Biochemist: Which surface of the target does this antibody Fv cover?

The target is an Apple domain of human coagulation factor XI: CNKDIYVDLDMKGINYNSSVAKSAQECQERCTDDVHCHFFTYATRQFPSLEHRNICLLKHTQTGTPTRITKLDKVVSGFSLKSC

The starting binder is: VH: EVQLLESGGGLVQPGGSLRLSCAASGFTFSDSKMSWVRQAPGKGLEWVSSIYPDDSLIYYADSVKGRFTISRDNSKNTLYLQMNSLRAEDTAVYYCARARISEDYPPGGMDVWGQGTTVTVSS VL: QAVLTQPASLSASPGASASLTCTLRSGLSADTYFIYWYQQKPGSPPQYLLRYQSESRKQQGSGVPSRFSGSKDASANAGILLISGLQSEDEADYYCMIRRRGILVFGGGTKLTVL

Backbone model:
């Protein structure tokens, strides 16, 4: 399993769920608990847009890996830990 | 013009099967989240199933798991619902609905609905 | 224990405002959920109105008049659909919905009568 945390990187995929979370760790726990979540991107409290601050996005792709990885300041991305 | 048109409803006995279709036009079907929502006579809305553009991302209501199968054919712009082992409580108008999705935002509301197709399960 | 609870009916006068509540079950917090709202008139399919999580995280449906708005009542653990300047055509059933653990859950609906 991949336990790495990717700072200031957005991992692109289908955003099928969003919710408010207090931390990237909480977002990762939600991804790990959802059978369809492959990876997540969490916008931290320092994210410029108030609309997106503290938003946990759960993501899915056919391959289980991001379609693209792009730079986006003040977000954190990571993988589901179900396979750990 | 954006349209969804359901078909395939009818009268069926308990334990029987039906396949519903939803034909889409006026938008990029292959990029959309599609859902089935049903409404029993005189009752409220009940979500049944959703399928994302990625055919492997599918959700079912507990009441239909194992009996209903949602699918899509992007080449025909058509959403399907295969309903097996039908029960009286499945009697309802079945709507198909579209929600927009993007890589940057959560799924939108179901902003396009069909007119519905009626399924009646009766002895 | 229903996940979302809505009152079965509500009446209000033309020109007045109506507040339609959508209460989340104990153990769930309205603050963390996007609450989606739909209107349904007799004989017609539902229509999407808006979603609301906070003033900074809201989205109006296309063509939906601004007199429809979302809010919340934290003390009641509820989302609110506010309809101001009520018109006779606002008489309809109104449903709230949330997404929880990948599934969609509707409230039981509120019948709004404009008298």
């Amino acid at each position: 399993c991949n336990k790495d945390i990717y700072v200031d990187l957005d991992m692109k995929g289908i955003n099928y769920n969003s919710s408010v979370a207090k931390s990237a760790q909480e977002c990762q726990e939600r991804c790990t608990d959802d059978v369809h979540c492959h990876f997540f991107t969490y916008a931290t409290r320092q994210f410029p847009s108030l609309e997106h601050r503290n938003i946990c996005l759960l993501k899915h792709t056919q391959t289980g890996t991001p379609t693209r990885i792009t730079k986006l300041d003040k977000v954190v991305s990571g993988f589901s830990l179900k396979s750990c | 013009e954006v349209q969804l048109l359901e078909s395939g409803g009818g009268l069926v006995q308990p334990g029987g099967s039906l396949r519903l279709s939803c034909a889409a036009s006026g938008f990029t079907f292959s990029d959309s989240k599609m859902s089935w929502v049903r409404q029993a006579p005189g009752k409220g809305l009940e979500w049944v199933s959703s399928i994302y553009p990625d055919d492997s991302l599918i959700y079912y209501a507990d009441s239909v798991k194992g009996r209903f199968t949602i699918s899509r054919d992007n080449s025909k712009n058509t959403l399907y619902l295969q309903m097996n082992s039908l029960r009286a409580e499945d009697t309802a108008v079945y709507y198909c609905a579209r929600a927009r999705i993007s890589e940057d935002y959560p799924p939108g509301g179901m902003d396009v609905w069909g007119q519905g197709t009626t399924v009646t399960v009766s002895s | 224990q229903a996940v979302l609870t809505q009152p079965a009916s509500l009446s209000a006068s033309p020109g007045a405002s109506a507040s339609l509540t959508c209460t989340l079950r104990s153990g769930l917090s309205a603050d963390t959920y996007f609450i989606y709202w739909y209107q349904q008139k007799p004989g017609s399919p539902p229509q999407y109105l808006l979603r609301y999580q906070s003033e900074s995280r809201k989205q109006q449906g296309s063509g939906v008049p601004s007199r429809f708005s979302g809010s919340k009542d934290a003390s009641a653990n509820a989302g609110i659909l506010l309809i101001s300047g009520l018109q006779s055509e606002d008489e309809a059933d109104y449903y709230c919905m949330i997404r929880r653990r990948g599934i969609l859950v509707f409230g039981g609906g509120t019948k709004l009568t404009v008298l």

Structural biologist: It covers the strands around target Y16 and their neighbouring loops. Every structure and outcome here is a computed prediction, not a measurement. Binder residues carry HC or LC, for heavy or light chain, and unprefixed residues are the target's. Numbering is sequential along each chain.

Biochemist: Take HC D54A, HC Y105D and LC R57K. HC D54 hydrogen-bonds to H60 and Q62, HC Y105 touches H52, and LC R57 bonds to the E51 and R53 backbones. Do these mutations sacrifice binding strength?

Structural biologist: Yes, predicted strength slips slightly, so the start remains our reference. The alanine loses both bonds, the lysine keeps only the R53 bond, and HC D105 sits near the similarly charged E51. Any of these could contribute.

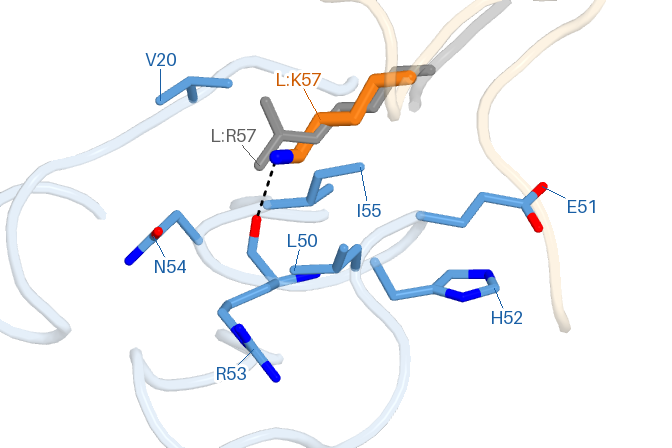
LC R57K near target E51 and R53, with the old side chain gray, the new one orange and target residues blue. These views use one predicted model apiece and draw its polar contacts as dashes; the text follows the consensus of the predictions, so the two can differ.

Biochemist: Now LC R57K comes with HC D54N and LC R101K, whose arginine grazes N17 and D34. True or false: this variant would outperform the reference.

Structural biologist: False, the two are predicted to tie, and the reference stays. HC N54 loses the H60 bond, while LC K57 bonds to the L50 and R53 backbones, so gains and losses may cancel.

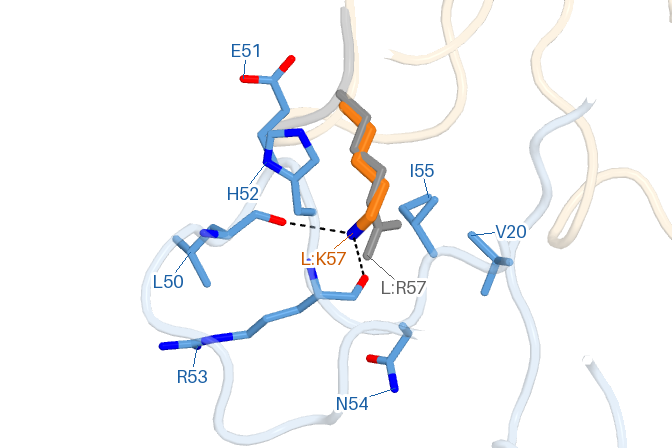
LC R57K beside target L50, E51 and R53.

Biochemist: What about LC R101K with LC L28F and LC R100K, two positions lacking stable contacts? Does that weaken binding?

Structural biologist: No, it greatly strengthens predicted binding and becomes the reference. LC K101 rests against D34 and its backbone bonds to N17, LC K100 brushes N17, and LC F28 stays clear. The loop may seat better with lysines, but no single mutation can take the credit.

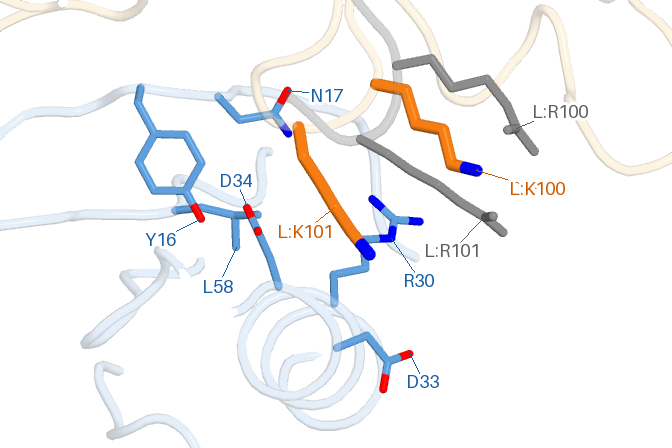
LC R101K and LC R100K near target N17 and D34.

Biochemist: HC K33A changes a noncontacting residue, alongside HC D54N, at the H60 and Q62 contact, and LC R57K, at the E51 and R53 contact. Do they reduce affinity?

Structural biologist: No, modelled affinity increases, and all three are carried forward. HC A33 makes no contact, HC N54 touches I14, and LC K57 bonds to the L50 and R53 backbones. The latter two mutations also appear in the earlier tie, so HC K33A or the altered light chain may matter.

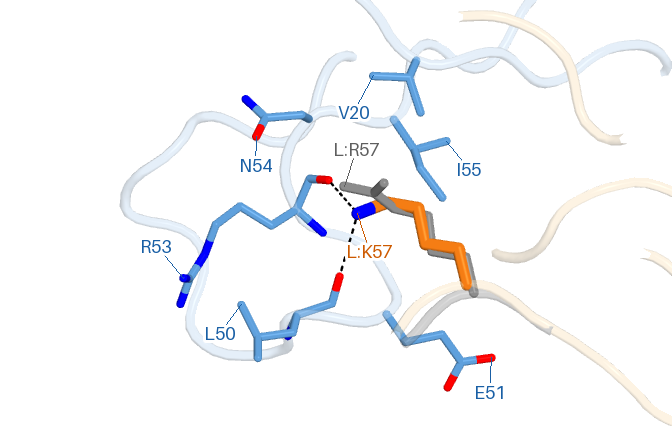
LC R57K among target V20, L50, R53 and I55.

Biochemist: HC S32 has no stable partner, HC Y52 lies against Y16, and HC S56 bonds to H60. Would HC S32N, HC Y52F and HC S56D be worth keeping?

Structural biologist: Not especially; computed binding barely changes, so they are dropped. The phenylalanine still meets Y16, adding I14, and the aspartate still bonds to H60, which probably explains the tolerance.

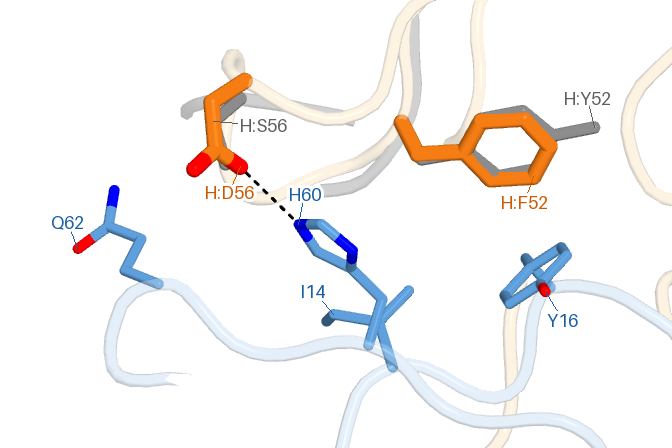
HC Y52F and HC S56D with target Y16 and H60.

Biochemist: HC P53 touches I14, HC D55 is unengaged, and HC E103 touches K12 and forms a salt bridge with R68. Do HC P53F, HC D55H and HC E103Q sacrifice strength?

Structural biologist: Yes, a little predicted strength goes, and the reference stands. The phenylalanine adds Q62 and the glutamine bonds to T67, but a neutral amide cannot form the salt bridge, which may contribute.

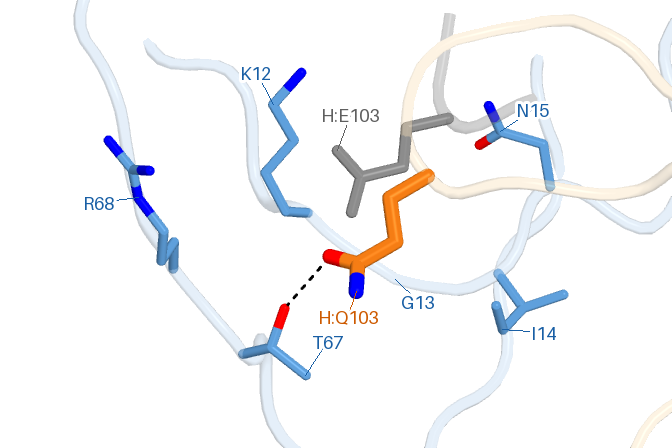
HC E103Q near target K12, T67 and R68.

Biochemist: Consider HC D55E, LC T32V and LC S56D. LC T32 pairs backbone to backbone with V20, and LC S56 touches L50. True or false: this would outperform the reference.

Structural biologist: False, a tie is expected, so nothing is kept. HC E55 stays unengaged and both light-chain contacts persist, plausibly because neither needs the original hydroxyl.

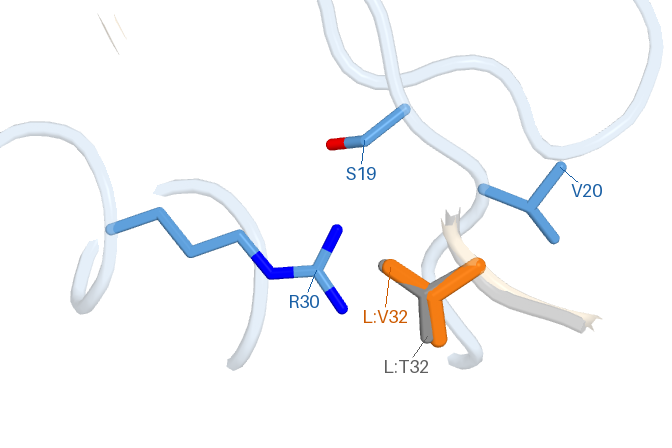
LC T32V beside target S19 and V20.

Biochemist: HC I101 grazes I14 and N15. Does HC I101T weaken binding when joined by HC D55Y and by HC E103Y, which replaces R68's partner?

Structural biologist: No, modelled binding looks unaffected, and the reference holds. The threonine bonds to the N15 backbone, HC Y55 brushes Q62, and HC Y103 lies across G13, I14 and T67. These contacts may offset the missing salt bridge.

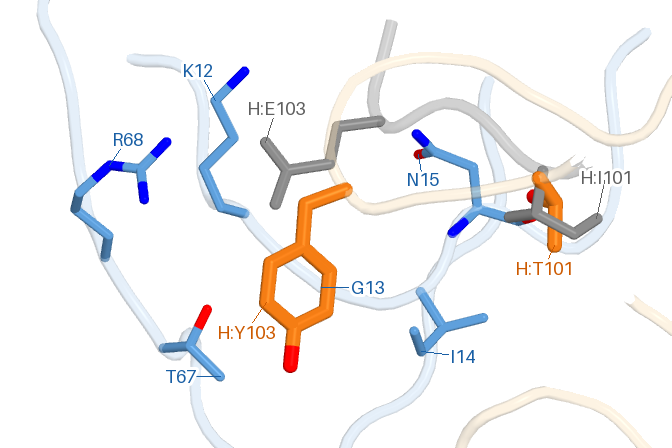
HC E103Y and HC I101T near target I14, N15 and T67.

Biochemist: HC Y59 bonds to D34 and touches H36, LC D31 grazes V20, and LC F34 covers S18, S19 and I55. Do HC Y59R, LC D31M and LC F34L, plus HC D55S, reduce affinity?

Structural biologist: Yes, predicted affinity falls sharply, and the variant is discarded. Its placement is too uncertain to describe contacts. Losing two aromatic rings from the interface is a plausible cause.

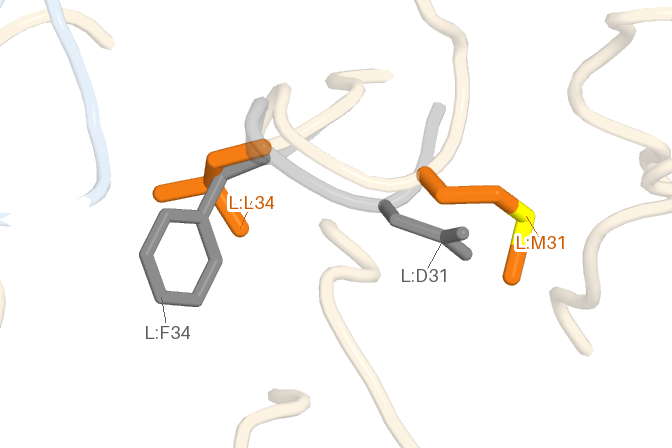
Close-up of LC F34L and LC D31M.

Biochemist: HC L57 nestles among Y16, H36 and H60. Would HC L57N be worth keeping, with HC Y59N at the D34 contact and HC E103Y at the salt bridge?

Structural biologist: No, computed binding declines steeply. HC N57 loses Y16, HC N59 bonds to H36 instead of D34, and HC Y103 only brushes H52. Since HC E103Y is tolerated in other company, I suspect the small polar residues, which offer less nonpolar surface to the target's rings.

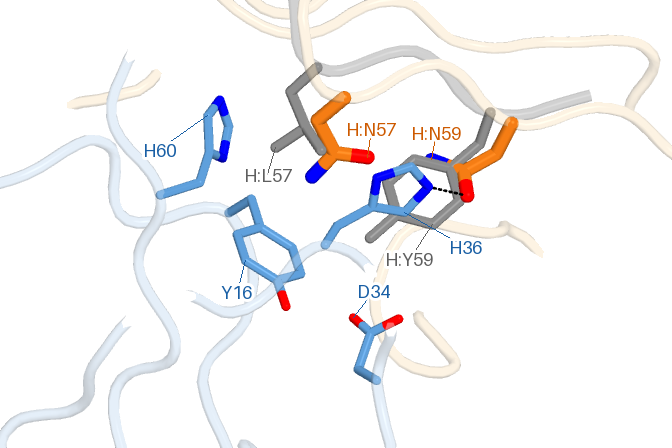
HC L57N and HC Y59N with target Y16, D34, H36 and H60.

Biochemist: HC P107 touches Y16 and N17, LC S56 touches L50, and LC K101 contacts N17, D33 and D34. Do HC P107N, LC S56W and LC K101N sacrifice strength?

Structural biologist: No, predicted strength is preserved, though the reference stays. HC N107 bonds to N15, N17 and S18, the tryptophan keeps L50, and LC N101 loses only D33. New hydrogen bonds may balance the lost contacts.

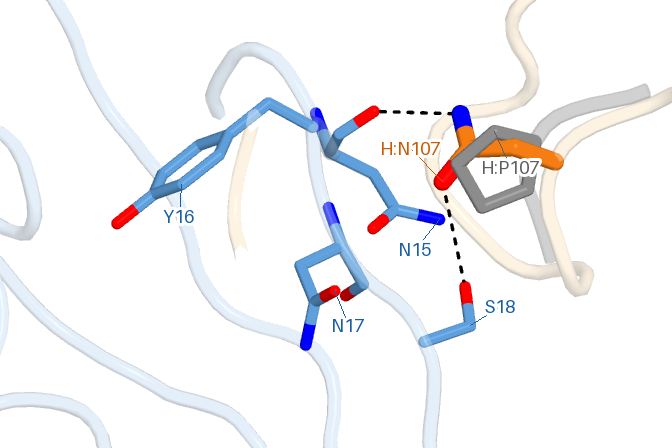
HC P107N along target N15 to S18.

Biochemist: HC D55E and LC T32V return with HC Y105D, where the tyrosine now touches E51 and bonds through its backbone to N15. True or false: this would outperform the reference.

Structural biologist: False, they tie in the prediction, and none is adopted. HC D105 loses E51 but keeps N15, and LC V32 keeps V20. Both are backbone bonds, which may make these positions forgiving.

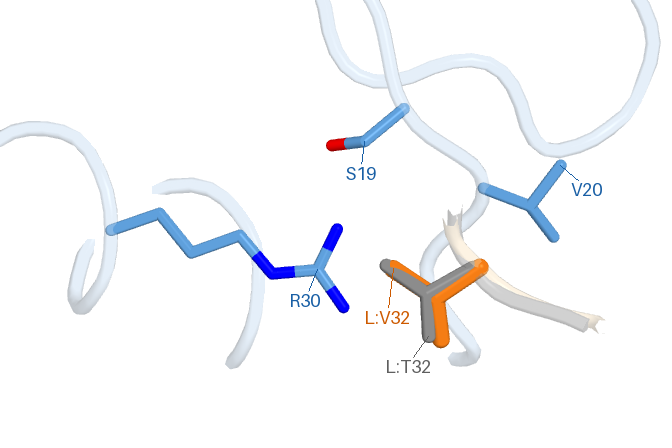
LC T32V near target V20 and R30.

Biochemist: Suppose HC I101V, at the faint I14 and N15 contact, joins HC S32N, HC Y52F at Y16, and LC T32V at V20. Does that weaken binding?

Structural biologist: No, it slightly strengthens modelled binding, giving a new reference. The mutated residues' contacts are unchanged and don't explain it. Nearby, HC S102 gains a backbone bond with N15 and HC E103 reaches I14 and T67, so that loop may settle better.

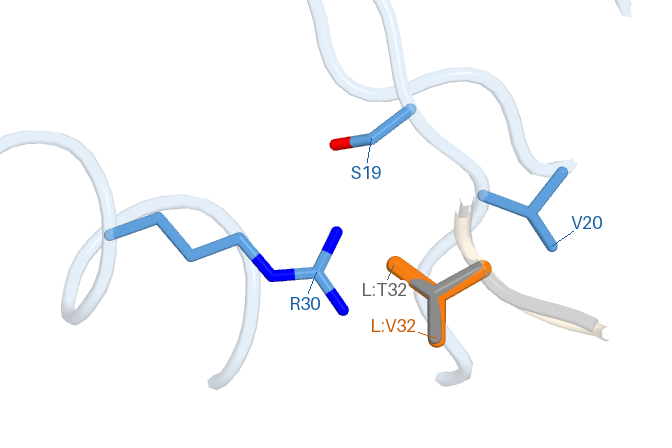
LC T32V with target S19, V20 and R30.

Biochemist: HC L57 still meets Y16, H36 and H60, HC E103 pairs with R68, and LC K57 bonds to L50 and R53. Do HC L57N, HC E103Q and LC K57I reduce affinity?

Structural biologist: Yes, expected affinity drops greatly, so the reference stays. The binder sits differently: HC N57 has no stable contact, HC Q103 grazes I14 and N15, and LC I57 lies on F47, P48 and L72. Changing three anchors together probably undermines the original fit.

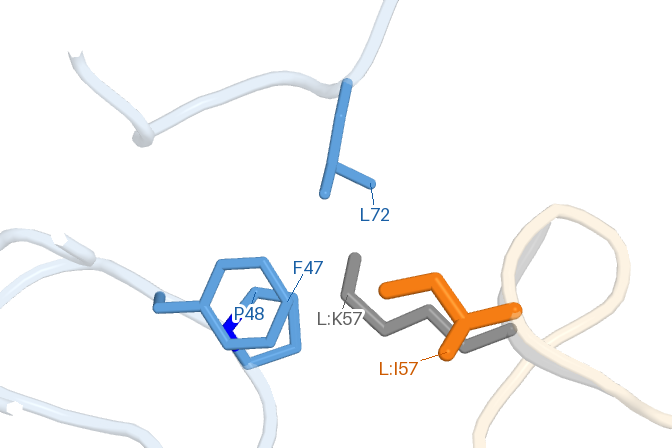
LC K57I with target F47, P48 and L72.

Biochemist: Would HC E103L, LC S56Y and LC K57Y be worth keeping? They replace the partners of R68, L50 and R53.

Structural biologist: No, predicted binding is far poorer, with no reliable placement. Other variants tolerate a neutral residue at HC 103 and a bulky one at LC 56, so I suspect LC K57Y or the combination.

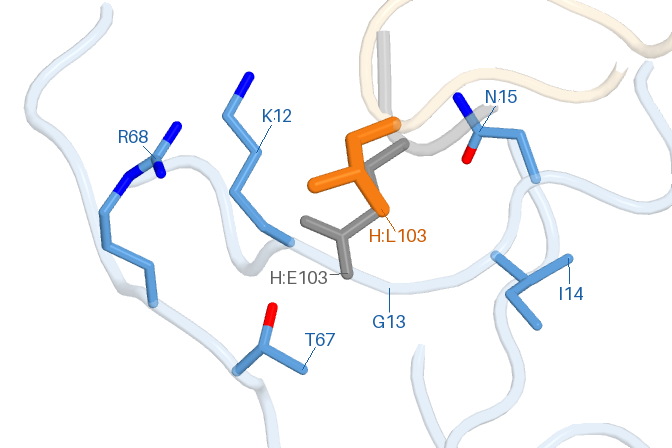
HC E103L near target K12, T67 and R68.

Biochemist: Which design is best overall?

Structural biologist: The current reference, predicted to bind far better than the start. It carries HC S32N, HC K33A, HC Y52F, HC D54N and HC I101V, with LC L28F, LC T32V, LC R57K, LC R100K and LC R101K.

Its sequence is: VH: EVQLLESGGGLVQPGGSLRLSCAASGFTFSDNAMSWVRQAPGKGLEWVSSIFPNDSLIYYADSVKGRFTISRDNSKNTLYLQMNSLRAEDTAVYYCARARVSEDYPPGGMDVWGQGTTVTVSS VL: QAVLTQPASLSASPGASASLTCTLRSGFSADVYFIYWYQQKPGSPPQYLLRYQSESKKQQGSGVPSRFSGSKDASANAGILLISGLQSEDEADYYCMIRKKGILVFGGGTKLTVL

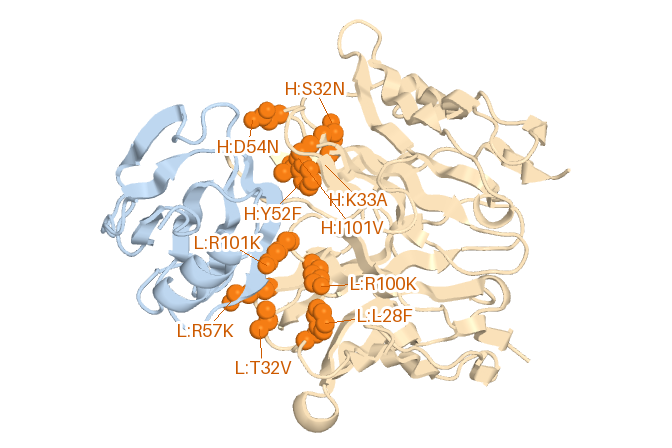
The final complex, with the target pale blue, the binder pale orange and mutated side chains as orange spheres.

Biochemist: So what does this target want from a binder?

Structural biologist: The predictions favor nonpolar and aromatic side chains around Y16 and H36, supplied by HC F52, HC L57 and HC Y59, with LC F34 covering S18 and I55. Acidic HC E103 and HC D104 complement R68 and K12, although the R68 bridge can be replaceable. Lysine or arginine at LC 57 donates hydrogen bonds to the backbone around R53. Lysines at LC 100 and LC 101, near N17 and D34, accompany the largest gain, together with LC L28F.

HC 105, LC 32 and LC 56 look more permissive. Because the mutations come in groups, the cautions are inferences: avoid small polar residues at HC 57 and HC 59, removing the HC Y59 and LC F34 rings together, and hydrophobic or aromatic replacements at LC 57.